Designing a minibinder against L-serine dehydratase

The target is L-serine dehydratase from Bacillota, possibly just one domain of the enzyme. The site combines helical residues with a neighbouring loop and offers both hydrophobic and charged side chains.

Target sequence: MKYKSMFDIIGPIMVGPSSSHTAGAARIGVEARILFGEQPDEVDISFYGSFAKTYKGHGTDVAIVGGLMGFPTDDSRIPKALKLAKAIGMNVNFQKCEEESEHPNTARLRLIKGSRQMELVGISIGGGMMEITEIDGKRVS

Starting binder, 80 residues: DKIKKEWEKVIEKIEKQFPGNKEIQELVKEMKKALKKGKYKELLKLLFDVILVIVDEGDDDDDIAVKLYKARDELWAASL

Backbone model:
């Protein structure tokens, strides 16, 4: 499977190398939106590892939603992503998962529109970088 | 140019819908400049700024924000 990154459109990473939680999370959201191909009506987001322990304190939840809605990763308005999601009718659910994950910054997203759904796993690998590791239960490169 | 024409329609709609909103009118002015220069990435950002102004004001215009968001999404998809 091939996919195209939106990072050429979004511009520079909004923070330095220490911001892997927010910038990487936003990029996971962007790639999820691109792979799904349309705006979902419902998104279930499960956090693992370090994300599960810290997502509220670092704004990871808001960053992923911002990415799903096409916010640039350095956009100072990302904190408004949940309000915009509500306004456009996208229902977002967050879960903290105690299971061990292969990577410390792991999020599982289930995107739903009507009867259609897609599940993916994304990791934030530092420096604002991300990788999608699974789509619909299948490992991807 | 089909993409340029679609952007012109969106910008005109915003301009007419919010004639007394200074912040939105300044964004419209920036969108017109960006369109003239063919800066479509900047246009996507500016349209998003318009949508957020409407949503932040929390008023009766939420239906318009939804329509503009859908238009932004279609224009973004066309740019991929």
């Amino acid at each position: 499977m091939k996919y195209k990154s939106m990072f050429d459109i979004i511009g520079p990473i909004m923070v330095g190398p220490s911001s892997s939680h927010t910038a990487g999370a936003a990029r996971i959201g962007v790639e999820a939106r691109i792979l799904f191909g349309e705006q979902p009506d419902e998104v279930d987001i499960s956090f693992y590892g370090s994300f599960a322990k810290t997502y509220k304190g670092h704004g990871t939840d808001v960053a992923i939603v911002g990415g799903l809605m096409g916010f640039p990763t350095d956009d100072s308005r990302i904190p408004k992503a949940l309000k915009l999601a509500k306004a456009i009718g996208m229902n977002v659910n967050f879960q903290k998962c105690e299971e061990e994950s292969e990577h410390p910054n792991t999020a599982r997203l289930r995107l739903i529109k009507g009867s259609r759904q897609m599940e993916l796993v994304g990791i934030s690998i530092g420096g604002g970088m991300m990788e999608i590791t699974e789509i619909d239960g299948k490992r991807v490169s | 140019d089909k993409i340029k024409k679609e952007w012109e329609k969106v910008i005109e709609k915003i301009e007419k819908q919010f004639p007394g909103n200074k912040e939105i009118q300044e964004l419209v002015k920036e969108m017109k400049k960006a369109l003239k220069k063919g800066k479509y990435k900047e246009l996507l950002k500016l349209l998003f700024d318009v949508i957020l102004v409407i949503v932040d004001e929390g008023d009766d215009d939420d239906d318009i924000a939804v329509k503009l968001y859908k238009a932004r999404d279609e224009l973004w998809a066309a740019s991929l």

The binder initially meets the target through helix 3, including F48, L52, V55 and D56, and helix 4, including V66, Y69, R72, D73 and W76. All structures and outcomes here are computed predictions, unverified by experiment. Each trial mutates the template, meaning the best design so far, and is compared with it.

Q: Could V66W weaken the interaction with the target?

A: Yes, it is predicted to. The binder's V66 rests against target I88, and with tryptophan no reliable binding pose emerges. The large ring may not fit there.

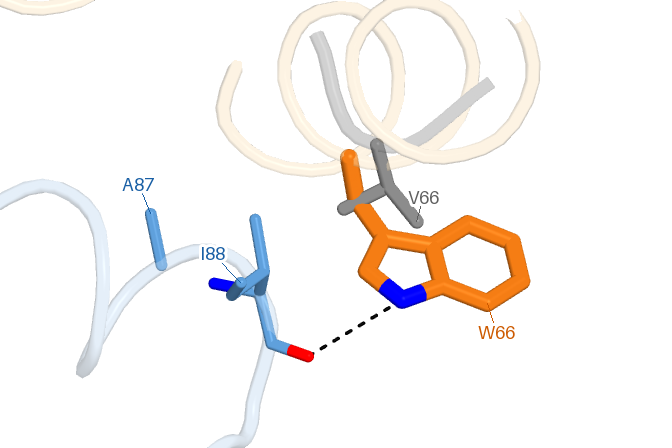
V66W near target A87 and I88, with the old side chain gray, the new one orange and target residues blue. In every panel, a dashed line is a polar contact in that particular model; the text follows the consensus of the predictions, so the two can differ.

Q: Does L80F tend to improve or spoil binding?

A: Neither, in the prediction, so it is not kept. The binder's terminal L80 grazes target M6 and I9, while phenylalanine sits against I9. Binder W76 trades target R33 for K4 and I9, so gains and losses may cancel.

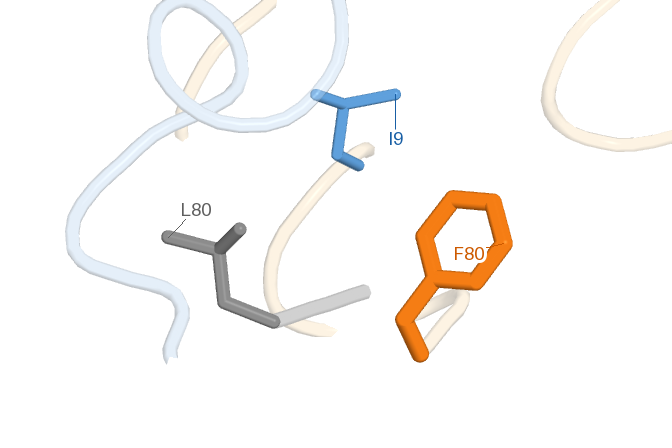
L80F near target I9, with the old binder overlaid on the new pose.

Q: Could V55D+D56E cost the binder some of its grip?

A: Yes, the modelled grip loosens, and the pose becomes uncertain. Binder V55 lay against target K83 and A87, and binder D56 formed a salt bridge with target K80. Glutamate keeps the charge, so aspartate on a nonpolar contact is the likelier culprit, though neither is tested alone.

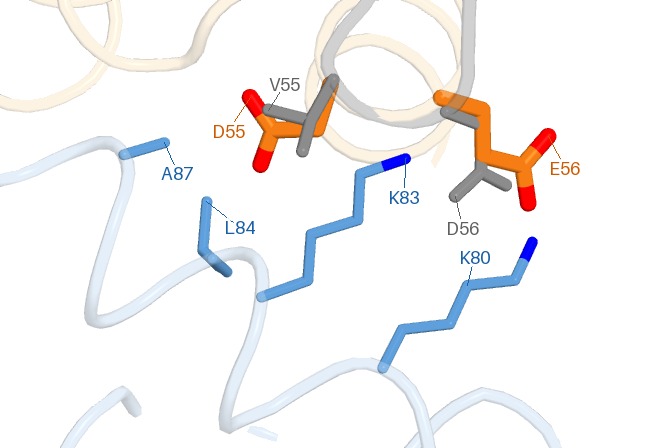
V55D+D56E overlaid on the earlier pose, near target K80, K83, L84 and A87.

Q: Does E23W+D56G+Y69H favour binding or disfavour it?

A: It is predicted to disfavour it, leaving no dependable pose. Binder E23 had no lasting target contact, but glycine removes the salt bridge to target K80. Histidine replaces a tyrosine that hydrogen-bonded to target Q39 and touched M69, L84 and I88. Either loss could matter.

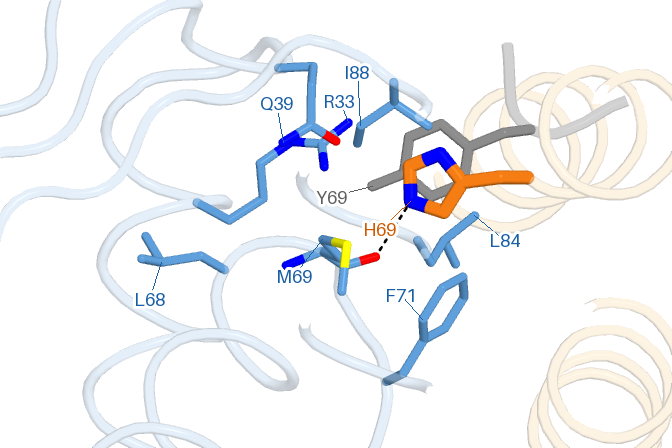
Y69H among target Q39, M69, L84 and I88.

Q: Should F48L go into affinity maturation?

A: Yes, predicted binding improves greatly, and this becomes the template. In binder helix 3, phenylalanine touched target G70, F71 and L84, whereas leucine meets F71 and R77. Binder W76 gains target V30, although binder Y69 loses a backbone hydrogen bond. The smaller, still hydrophobic side chain may seat better against the target loop.

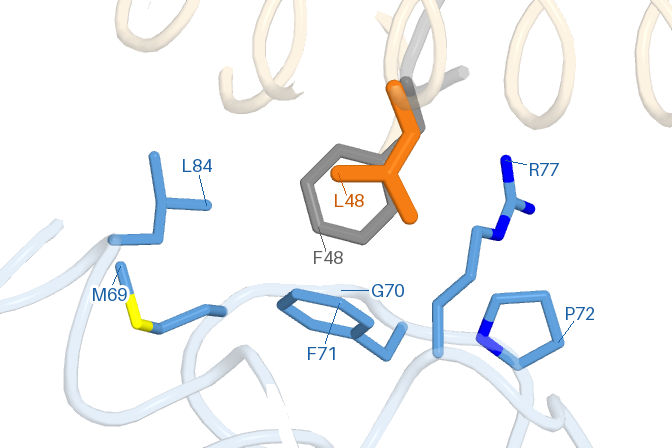
F48L near target G70, F71, R77 and L84.

Q: Should I worry that A65V might wreck binding?

A: No, it is expected to enhance it, and it joins the template. The alanine in binder helix 4 made no consistent contact, while valine just reaches target L84, A87 and I88. It may fill out this hydrophobic patch, although binder W76 loses target V30.

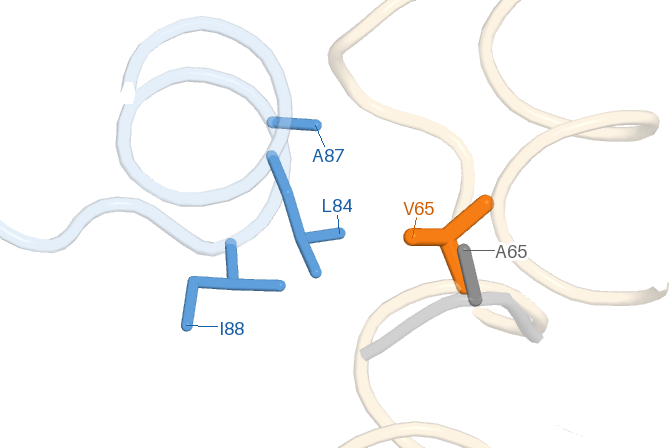
A65V beside target L84, A87 and I88.

Q: Could L48D+Y69V weaken the interaction?

A: Yes, severely in the prediction, with no trustworthy pose. Aspartate puts a charge where leucine met target F71 and R77. Valine lacks the tyrosine's reach and its hydrogen bond to target Q39. Their separate effects are unknown.

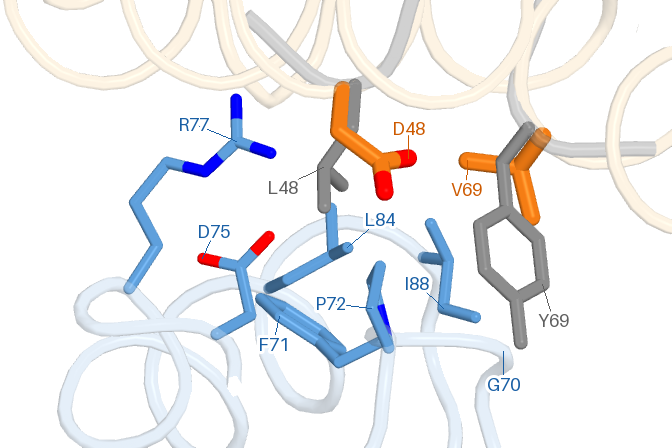
L48D+Y69V overlaid on the earlier pose, near target F71, R77, L84 and I88.

Q: Does L48P tend to improve or spoil binding?

A: It is predicted to spoil it badly, and no convincing pose remains. Proline replaces the leucine lying against target F71 and R77 and, lacking a backbone NH, probably distorts binder helix 3.

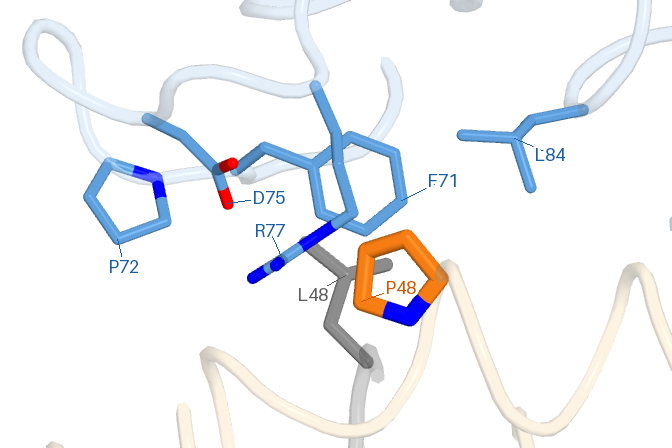
L48P near target F71, P72 and R77.

Q: Could L48I+L80M cost the binder some of its grip?

A: Yes, the computed grip loosens sharply. Isoleucine still meets target F71 and R77, and methionine keeps the template's contact with target I34. Binder K45 loses target P72 and binder L52 loses target L84, but helix 4 gains backbone hydrogen bonds to the target. These contacts do not readily explain so large a drop.

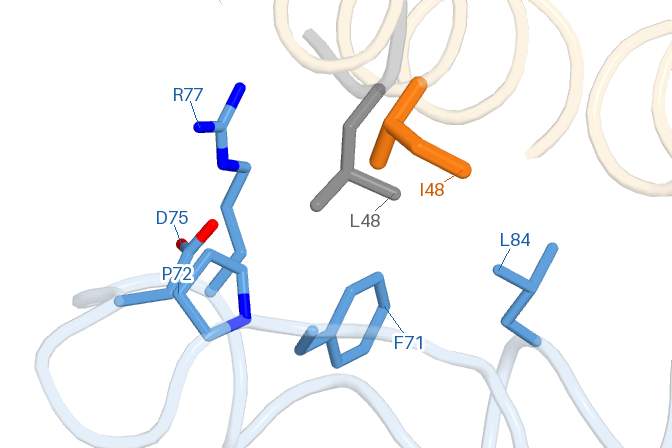
L48I near target F71, R77 and L84.

Q: Does D1S+K13I+Y40F favour binding or disfavour it?

A: The prediction favours it, and all three enter the template. None of these binder positions touches the target consistently, before or after. Binder I51 gains target L84 and binder W76 regains target V30, suggesting an indirect effect that cannot be assigned to one mutation.

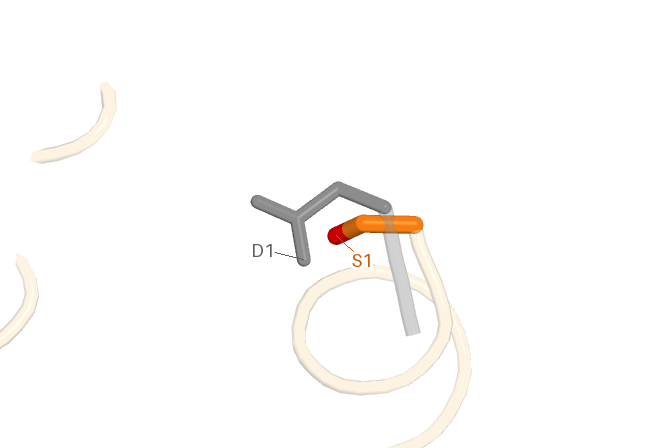
D1S, with no target residue close enough to be drawn.

Q: Should D73W go into affinity maturation?

A: No, it is predicted to undermine binding. The binder's aspartate formed a salt bridge with target R33 and a hydrogen bond with Q39. Tryptophan lies against target R33, M69 and G70, while binder W76 loses R33 and binder L80 loses I34. Bulk seems a poor substitute for those polar bonds.

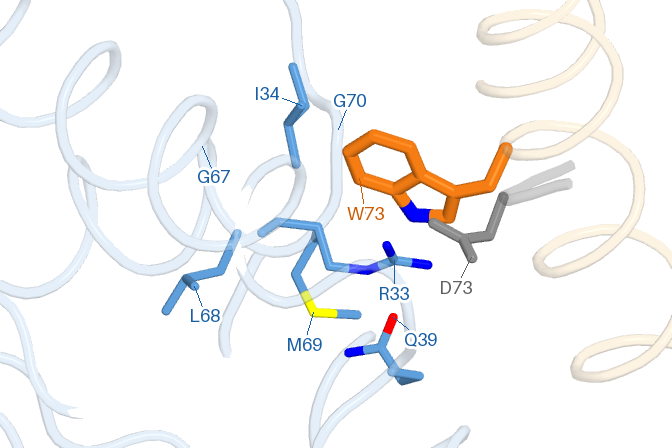
D73W near target R33, Q39, M69 and G70.

Q: Should I worry that R72N might wreck binding?

A: Yes, binding is predicted to worsen greatly. The binder's arginine hydrogen-bonded to the backbone of target G70. Asparagine, probably too short to do so, only brushes target M69. Contacts from binder I51 and W76 to target L84 and V30 also disappear.

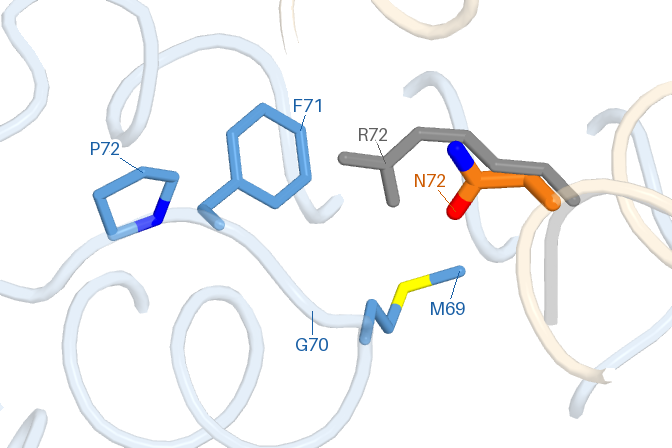
R72N near target M69 and G70.

Q: Could D49S+A77M weaken the interaction?

A: Unlikely; the pair is predicted to strengthen it and enters the template. At binder position 49, a salt bridge to target R77 becomes a hydrogen bond. At binder position 77, alanine hardly reached target R33, whereas methionine lies against it. That added packing may help, but this trial cannot divide the credit.

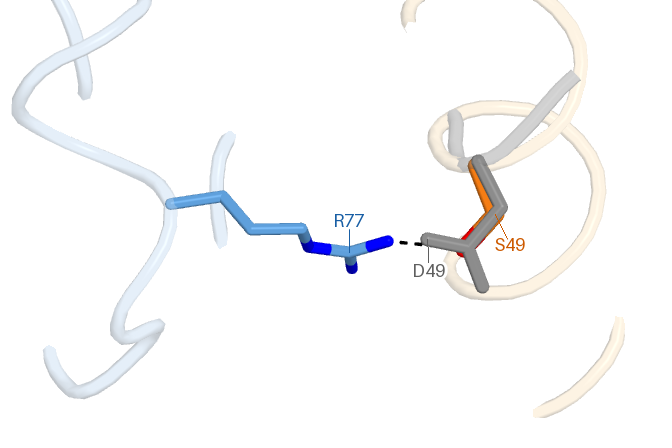
D49S beside target R77.

Q: Does L48H+Y69I tend to improve or spoil binding?

A: It is expected to spoil it badly, with no reliable pose. Histidine brings polarity to the contact with target F71 and R77. Isoleucine cannot make the tyrosine's hydrogen bond to target Q39. Either or both may be responsible.

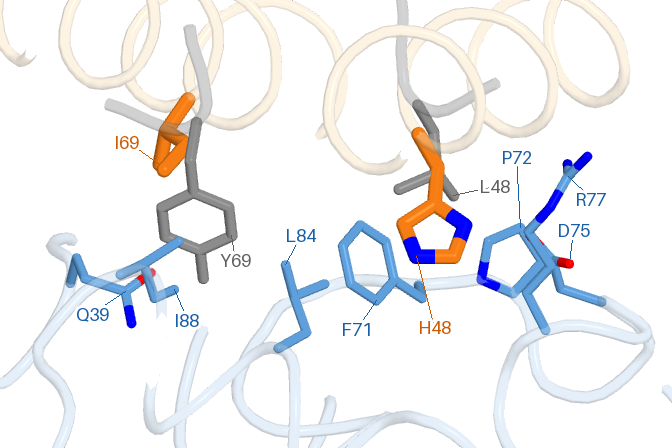
L48H+Y69I near target Q39, F71, R77, L84 and I88.

Q: Could L48I alone cost the binder some of its grip?

A: Yes, much of its predicted grip. Isoleucine retains target F71 and R77, but binder L52 loses target F71 and L84. Branching next to the backbone may disturb the neighbouring packing. L48I could therefore account for the earlier drop with L48I+L80M.

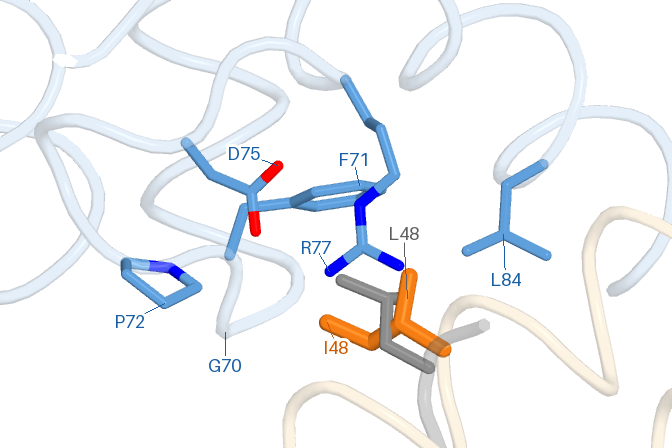
L48I near target F71, P72, R77 and L84.

Q: Does M77V favour binding or disfavour it?

A: Neither, by the prediction, and the template keeps methionine. Valine only skims target R33, while binder K45 gains a backbone hydrogen bond with target R77. Full packing against R33 seems dispensable.

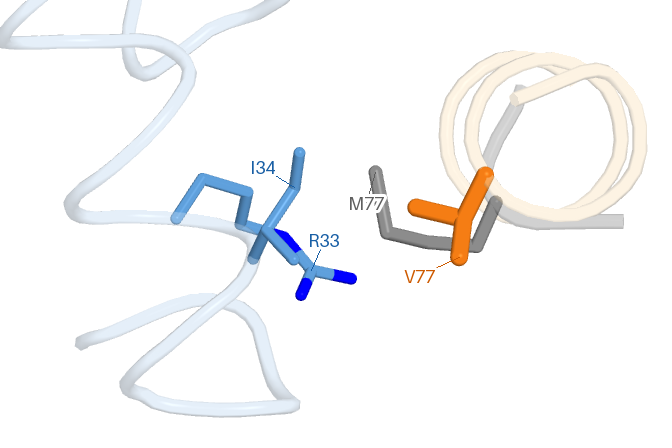
M77V beside target R33 and I34.

Q: Should M77S go into affinity maturation?

A: No, predicted binding falls steeply. Serine loses the contact with target R33, binder L80 loses target I34, and binder W76 trades target G70 for I34. Since valine is tolerated, the position seems to need nonpolar character more than length.

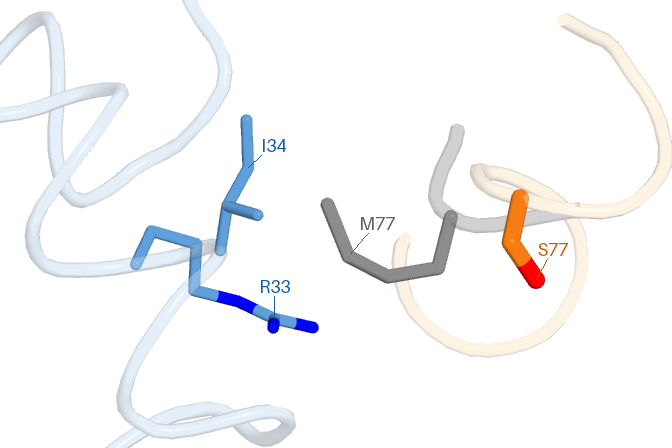
M77S beside target R33 and I34.

Q: Should I worry that K45R+D73Y might wreck binding?

A: Yes, it is predicted to be much worse. Arginine keeps the lysine's contact with target P72. Tyrosine gives up the salt bridge to target R33 and the hydrogen bond to Q39, bonding instead to the backbone of target L68 and G70. The pose shifts, and binder W76 and M77 lose R33. The resemblance to D73W points to tyrosine without isolating it.

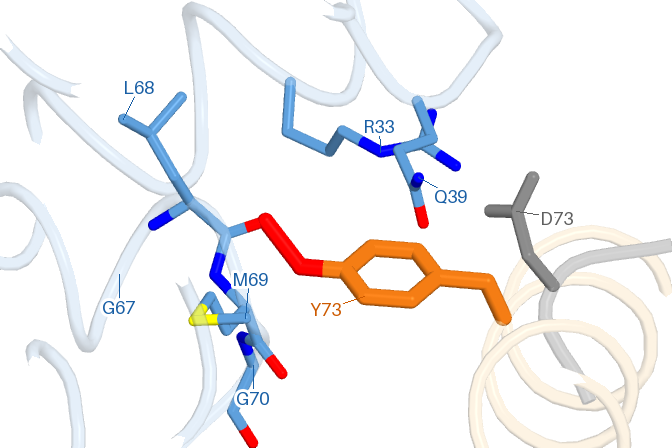
D73Y near target R33, Q39, L68 and G70.

The best design carries D1S+K13I+Y40F+F48L+D49S+A65V+A77M. It is predicted to bind far better than the start, with a confidently modelled interface.

Final sequence: SKIKKEWEKVIEIIEKQFPGNKEIQELVKEMKKALKKGKFKELLKLLLSVILVIVDEGDDDDDIVVKLYKARDELWMASL

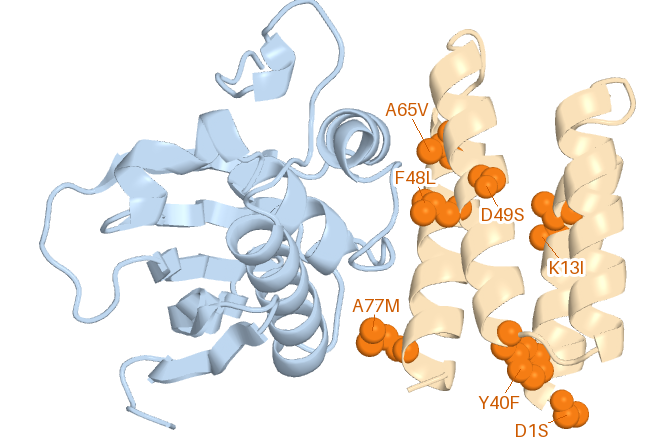
The final complex, with the target pale blue, the binder pale orange and the changed side chains as orange spheres.

For this target, the predictions favour closely fitted hydrophobic side chains flanked by polar contacts. In binder helix 3, position 48 prefers leucine against target F71 and R77, over phenylalanine, isoleucine or proline. Binder L52 extends that patch. Binder V55 and D56, facing target A87, K83 and K80, seem worth keeping, though they were changed only in combinations.

In binder helix 4, the predictions favour valines at 65 and 66 near target I88, arginine at 72 for the backbone of target G70, and aspartate at 73 for target R33 and Q39. Binder Y69 links target Q39 to the hydrophobic patch, and every combination replacing it fares worse. Beside target R33, binder W76 supplies packing and position 77 suits methionine or valine. The predictions argue against tryptophan at binder position 66, aromatic rings at 73, asparagine at 72 and serine at 77.